Side-chain swaps in a minibinder against Helicobacter thiamine-phosphate synthase

The target is thiamine-phosphate synthase from Helicobacter: MTNLYGIYAISDESLTPYTTLIAQLKSAIKGGIKIFQLRDKHNNDAKLLPIVQELNALCKQHNVAFFLNDRLELAIKAQVFGVHLGKEDATILQAKKYFKGKIGISCYGSLKEAQKMQDLGASYVAFGACFNSPSKPLAPIIDLNLLKNARESLKIPICAIGGITLSLLKTHHSLKYAHMLAFISDLWGLKNERSLDEITNHANQLNQAFNI

The starting minibinder: SRADLDSMSSDELRAFVEESIRNGASDDLFSAMFRAFLRANDDADDDDEEEDELAHLILRGFFDAQ

All structures and binding outcomes described here are computed predictions, not measurements.

If F34I were made in the starting design, the first parent, binding would probably be compromised. In helix 3 of the binder, F34 rests against target E73 and Y98, and the variant has no reliable bound structure. The shorter, branched isoleucine may be unable to span both residues.

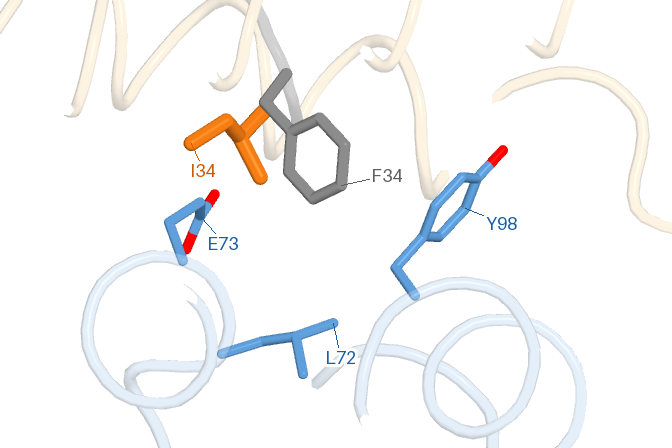
F34I on the parent's pose near target L72, E73 and Y98, with the old side chain gray, the new one orange and target residues blue. The close-ups each come from a single predicted structure, whose polar contacts are dashed; only those that persist from model to model count as bonds in the text.

The binder is next altered by R35Y and D52W, and its predicted grip loosens. The parent has salt bridges from R35 to target E73 and from D52, in helix 4, to target K97. Neutral aromatics can keep neither, which may explain the variant's uncertain placement, although the swaps cannot be judged separately.

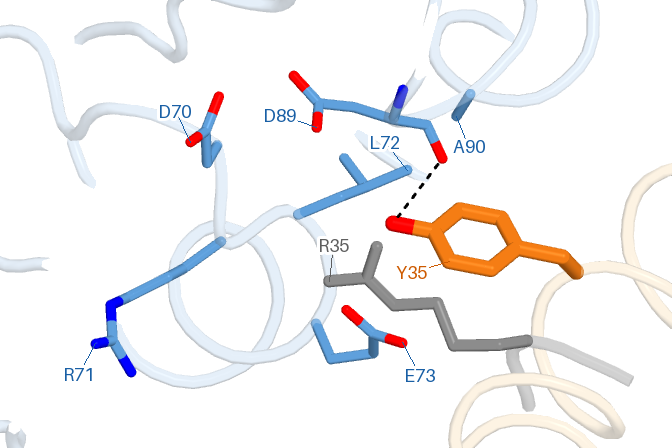
R35Y near target D70, R71, L72 and E73.

The binder bearing F63Y is predicted to stick less well than the parent. Its helix 4 residue F63 lies against target I76 and K77, and tyrosine leaves the complex poorly defined. The added hydroxyl may be costly to bury without a hydrogen-bond partner.

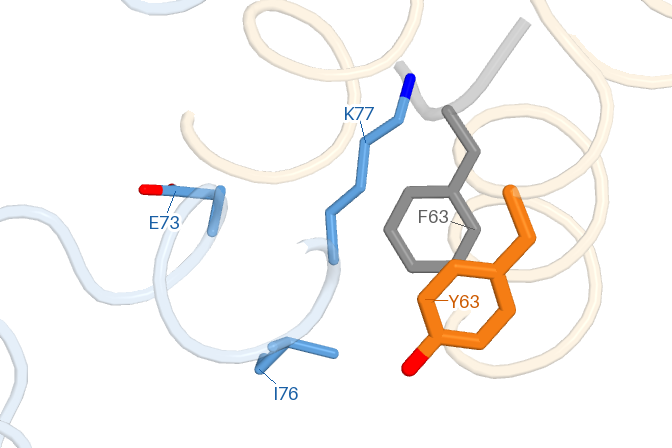
F63Y beside target E73, I76 and K77.

Here L59V and A65W, both in helix 4, lower computed binding. In the parent, L59 contacts target I76, while A65 only grazes target K77. With no dependable model of the variant complex, either lost nonpolar contact or added bulk could be responsible.

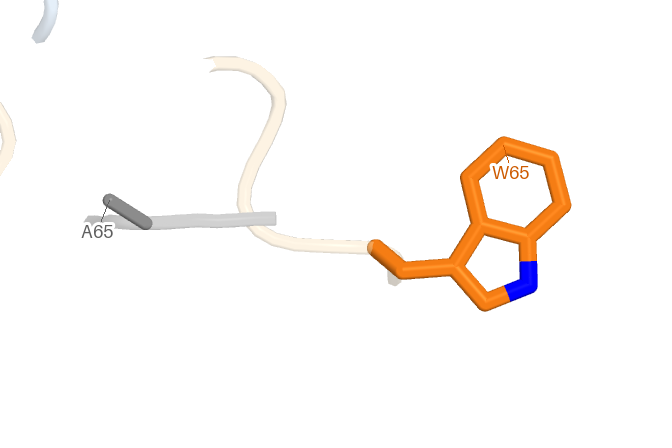
A65W on the parent's pose, with no target residue close enough to draw.

All told, the D42E variant is expected to bind about as well as the parent, which is retained. This binder loop residue skims target Q94 as aspartate, and both T91 and Q94 as glutamate. Lengthening so peripheral an acid seems to matter little.

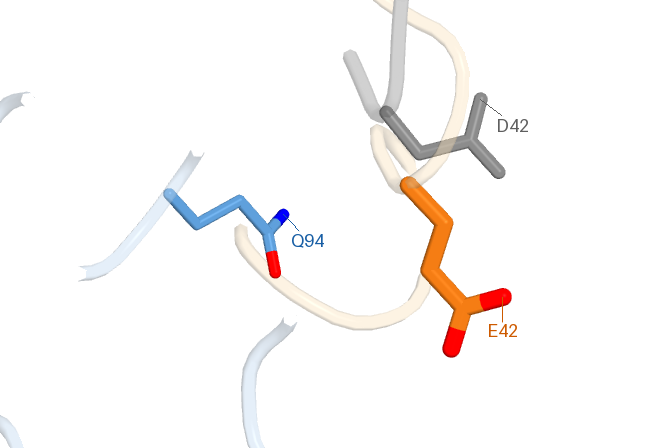
D42E near target Q94.

If A55L were made, binding would probably suffer. Binder A55, in helix 4, sits against target Y98, and the leucine variant cannot be placed with confidence. There may be room for little more than a methyl group.

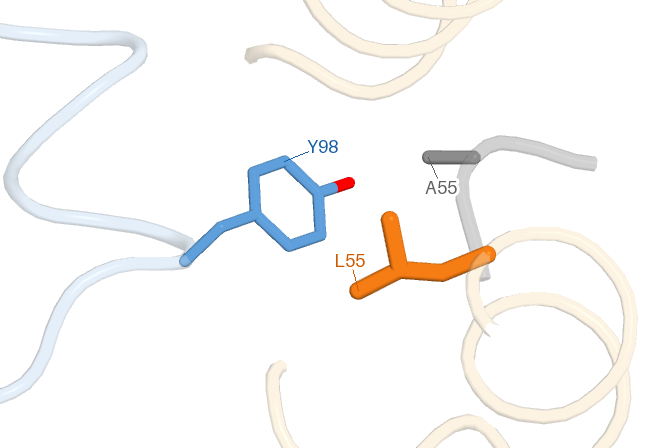
A55L beside target Y98.

The binder is instead altered by A55W, and its modelled hold weakens. The contact between binder A55 and target Y98 again gives way to an ill-defined complex. Since both an aliphatic and an aromatic replacement fare worse, size is the likely constraint.

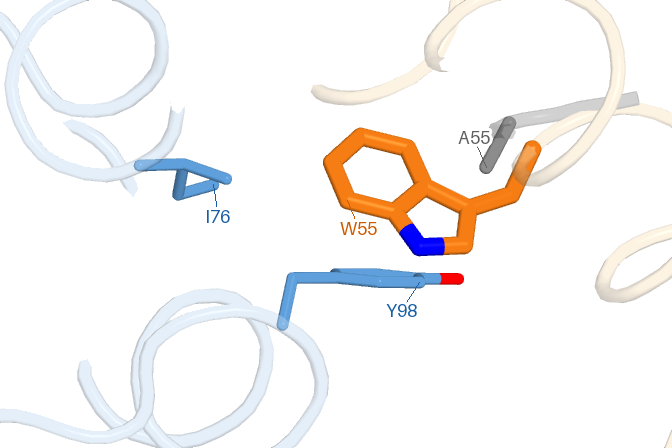
A55W near target I76 and Y98.

The binder bearing F62L is predicted to stick better and becomes the parent. In helix 4, F62 contacts target D45, E73, L74 and K77. Leucine keeps only E73 and K77, including a hydrogen bond from its backbone to K77, while binder S31 gains contact with target E73. The smaller side chain may let the helices settle differently.

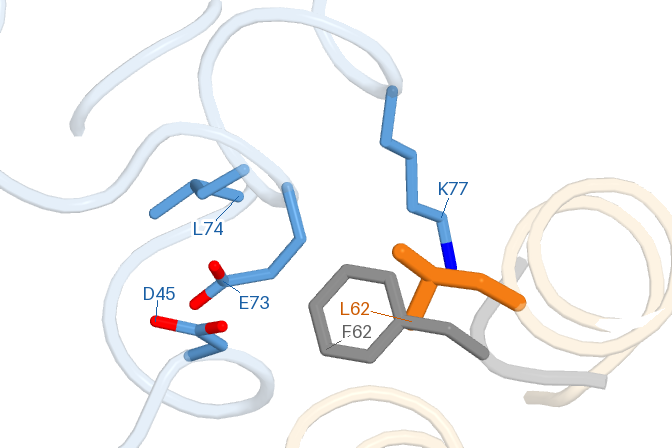
F62L among target D45, E73, L74 and K77.

Here D28S and L62Q sharply lower predicted binding. The parent's D28, in helix 3, hydrogen-bonds to target N44 and the backbone of target D45 and A46, while its L62 lies against target E73 and K77. No convincing complex emerges. Serine may fall short of those partners, or glutamine may be too polar to replace leucine.

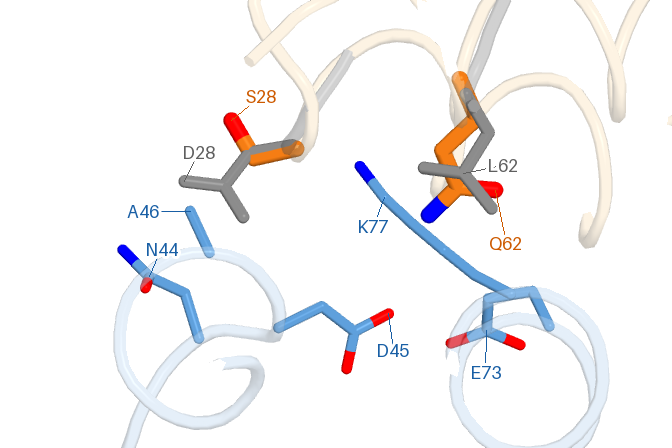
L62Q and D28S on the parent's pose, with target N44, D45, A46, E73 and K77.

All told, the variant with D27A and R35A is computed to bind far more weakly. In helix 3 of the parent, D27 touches target A46 and pairs with target K77, while R35 pairs with target E73 despite the like charge of nearby target R71. The variant's placement is unreliable, but losing both salt bridges plausibly outweighs any relief from repulsion.

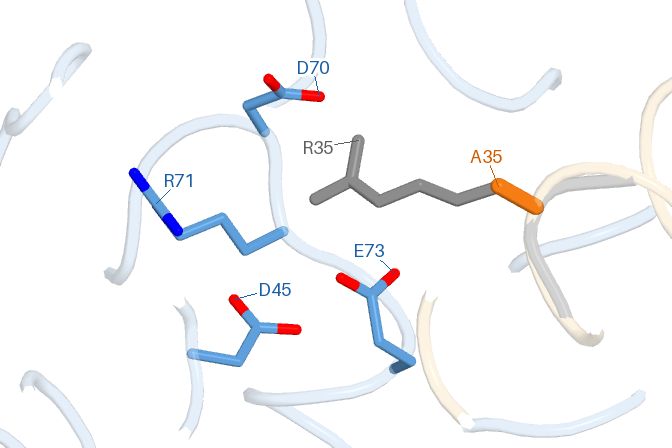
R35A on the parent's pose, with target D45, D70, R71 and E73.

If D42P were made, binding would probably improve, and this swap is carried forward. Proline only brushes target T91 and Q94, much as aspartate brushes Q94. Elsewhere, binder D28 and A44 gain contacts with target A46 and Q94, respectively, and binder D46 forms a salt bridge with target K97. Binder R35 is no longer close to target R71, and binder F34 loses contact with target L72. Proline may act indirectly by restricting the loop's shape.

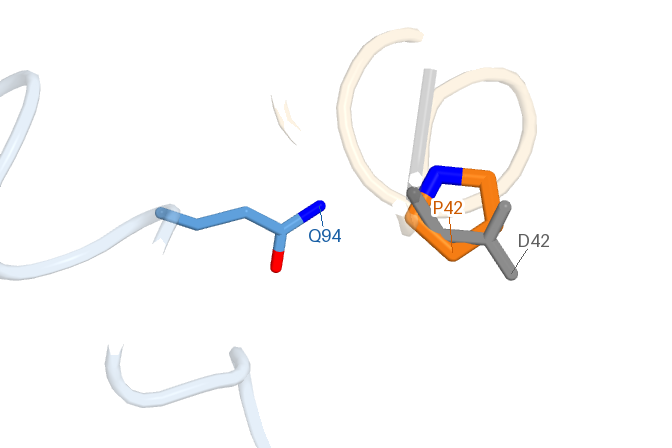
D42P near target Q94.

The binder is altered by D27S and L62Y. Its predicted grip tightens, making this variant the parent. Binder Y62 contacts target D45 and L74 as well as E73 and K77, and hydrogen-bonds to D45 and the L74 backbone. Binder S27 gives up the salt bridge to target K77, and binder D28 loses its bonds to target N44 and A46. Meanwhile, binder S31 and the F63 backbone gain hydrogen bonds to target E73 and K77, respectively. A well-partnered tyrosine hydroxyl is a plausible cause, but neither swap is tested alone.

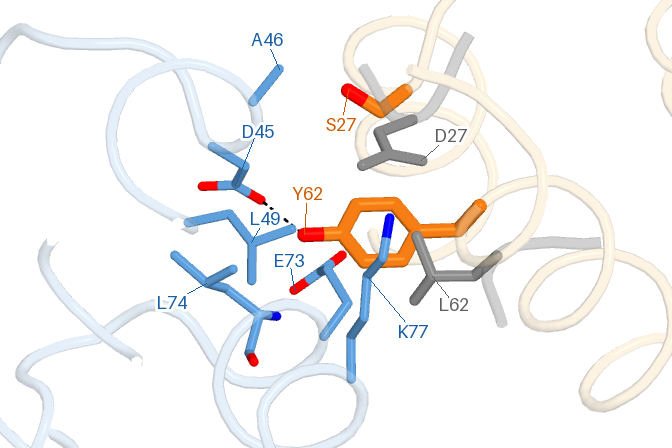
L62Y and D27S with target D45, A46, E73, L74 and K77.

The binder bearing D43E is expected to stick about as well as the parent, and the swap is not kept. Neither acid makes lasting contact with the target from this loop position, consistent with the lack of effect.

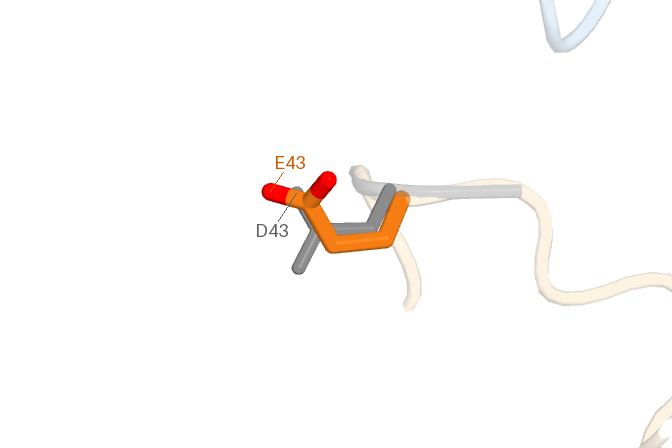
D43E, with no target residue close enough to draw.

Here L59V alone greatly lowers modelled binding. Binder L59 leans on target I76, whereas the valine variant finds no clear binding mode. Valine is shorter and less favorable in a helix, so it may both miss I76 and unsettle helix 4.

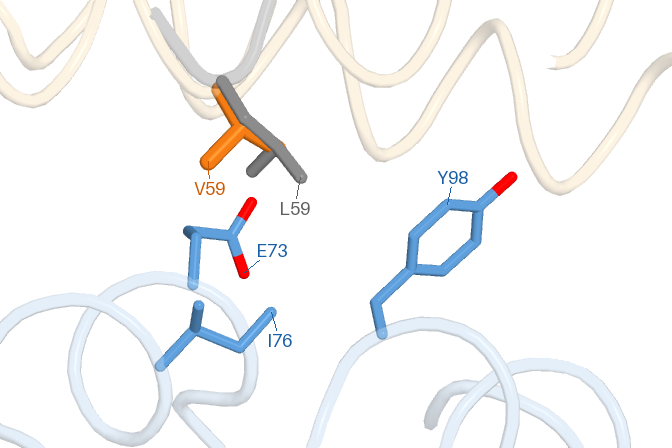
L59V on the parent's pose, with target E73, I76 and Y98.

All told, the variant with P42E and D45Q is predicted to bind much like the parent, which stays. Binder E42 grazes target T91 and Q94 just as proline does, while binder Q45 loses the hydrogen bond from its backbone to target K97. The contacts do not explain why this costs so little, but proline appears dispensable in this combination.

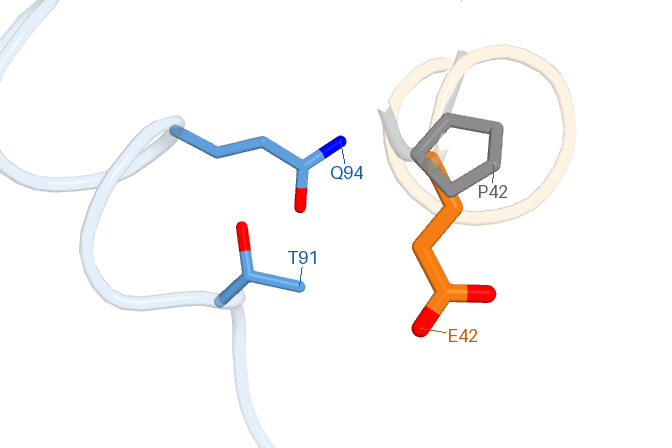
P42E near target T91 and Q94.

If Q66L were made, binding would probably strengthen, and the swap joins the parent. At the binder's C terminus, glutamine scarcely reaches target A46, whereas leucine nestles against target D45, A46, L49 and K77. Covering this partly nonpolar patch apparently outweighs the loss of two contacts with target K77, the packing of binder Y62 and the backbone hydrogen bond of binder F63.

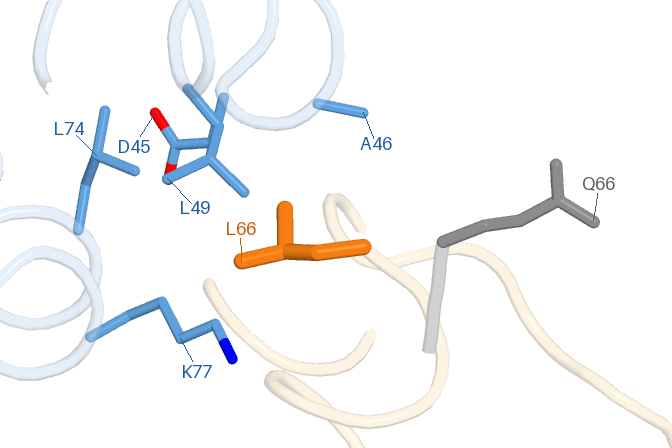
Q66L among target D45, A46, L49, L74 and K77.

The binder is altered by L59K, and its computed grip loosens greatly. In this parent, L59 only lightly touches target E73 and Y98, and the variant complex is unresolved, so contacts alone do not explain the loss. Together with the valine result, it suggests that leucine's shape and nonpolar character support the binder's own packing beside the interface.

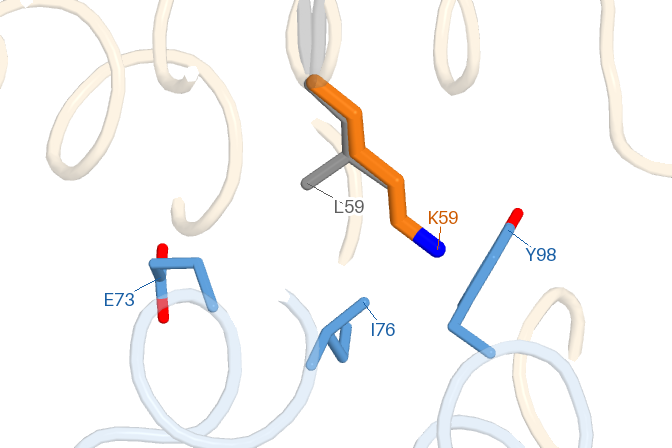
L59K on the parent's pose, with target E73, I76 and Y98.

The best design of the series carries D27S, D42P, F62Y and Q66L, has a confidently modelled interface, and is predicted to bind far better than the start: SRADLDSMSSDELRAFVEESIRNGASSDLFSAMFRAFLRANPDADDDDEEEDELAHLILRGYFDAL

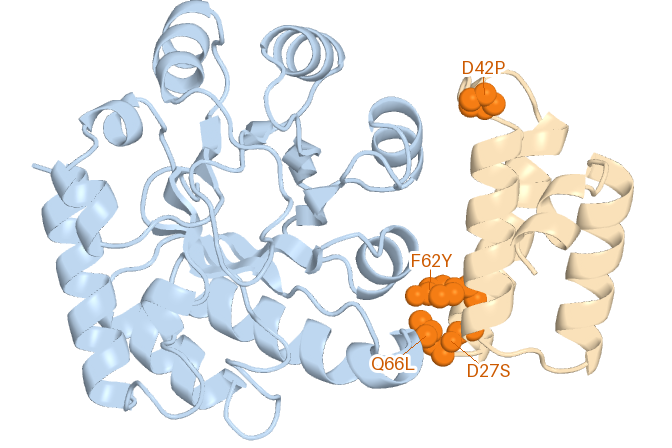
The whole final complex, with the target pale blue, the binder pale orange and side chains that differ from the start as orange spheres.

The predictions favor a binder that meets target I76 and Y98 with closely fitted nonpolar side chains: phenylalanine at 34 and 63, a small alanine at 55 and a supporting leucine at 59. Around these, they favor complementary charges, with binder R35 facing target E73 and binder D46 and D52 facing target K97. At binder position 62, leucine is preferred to phenylalanine, and tyrosine, bonded to target D45 and L74, does better still when accompanied by S27. A leucine at binder position 66 extends the interface to target A46 and L49. The binder's loop tolerates several changes at 42, 43 and 45, and proline at 42 can help. The changes to avoid in the binder are bulk at 55, valine or lysine at 59, isoleucine at 34, tyrosine at 63, D28S combined with L62Q, and removal of the R35 salt bridge together with that of D27 or D52.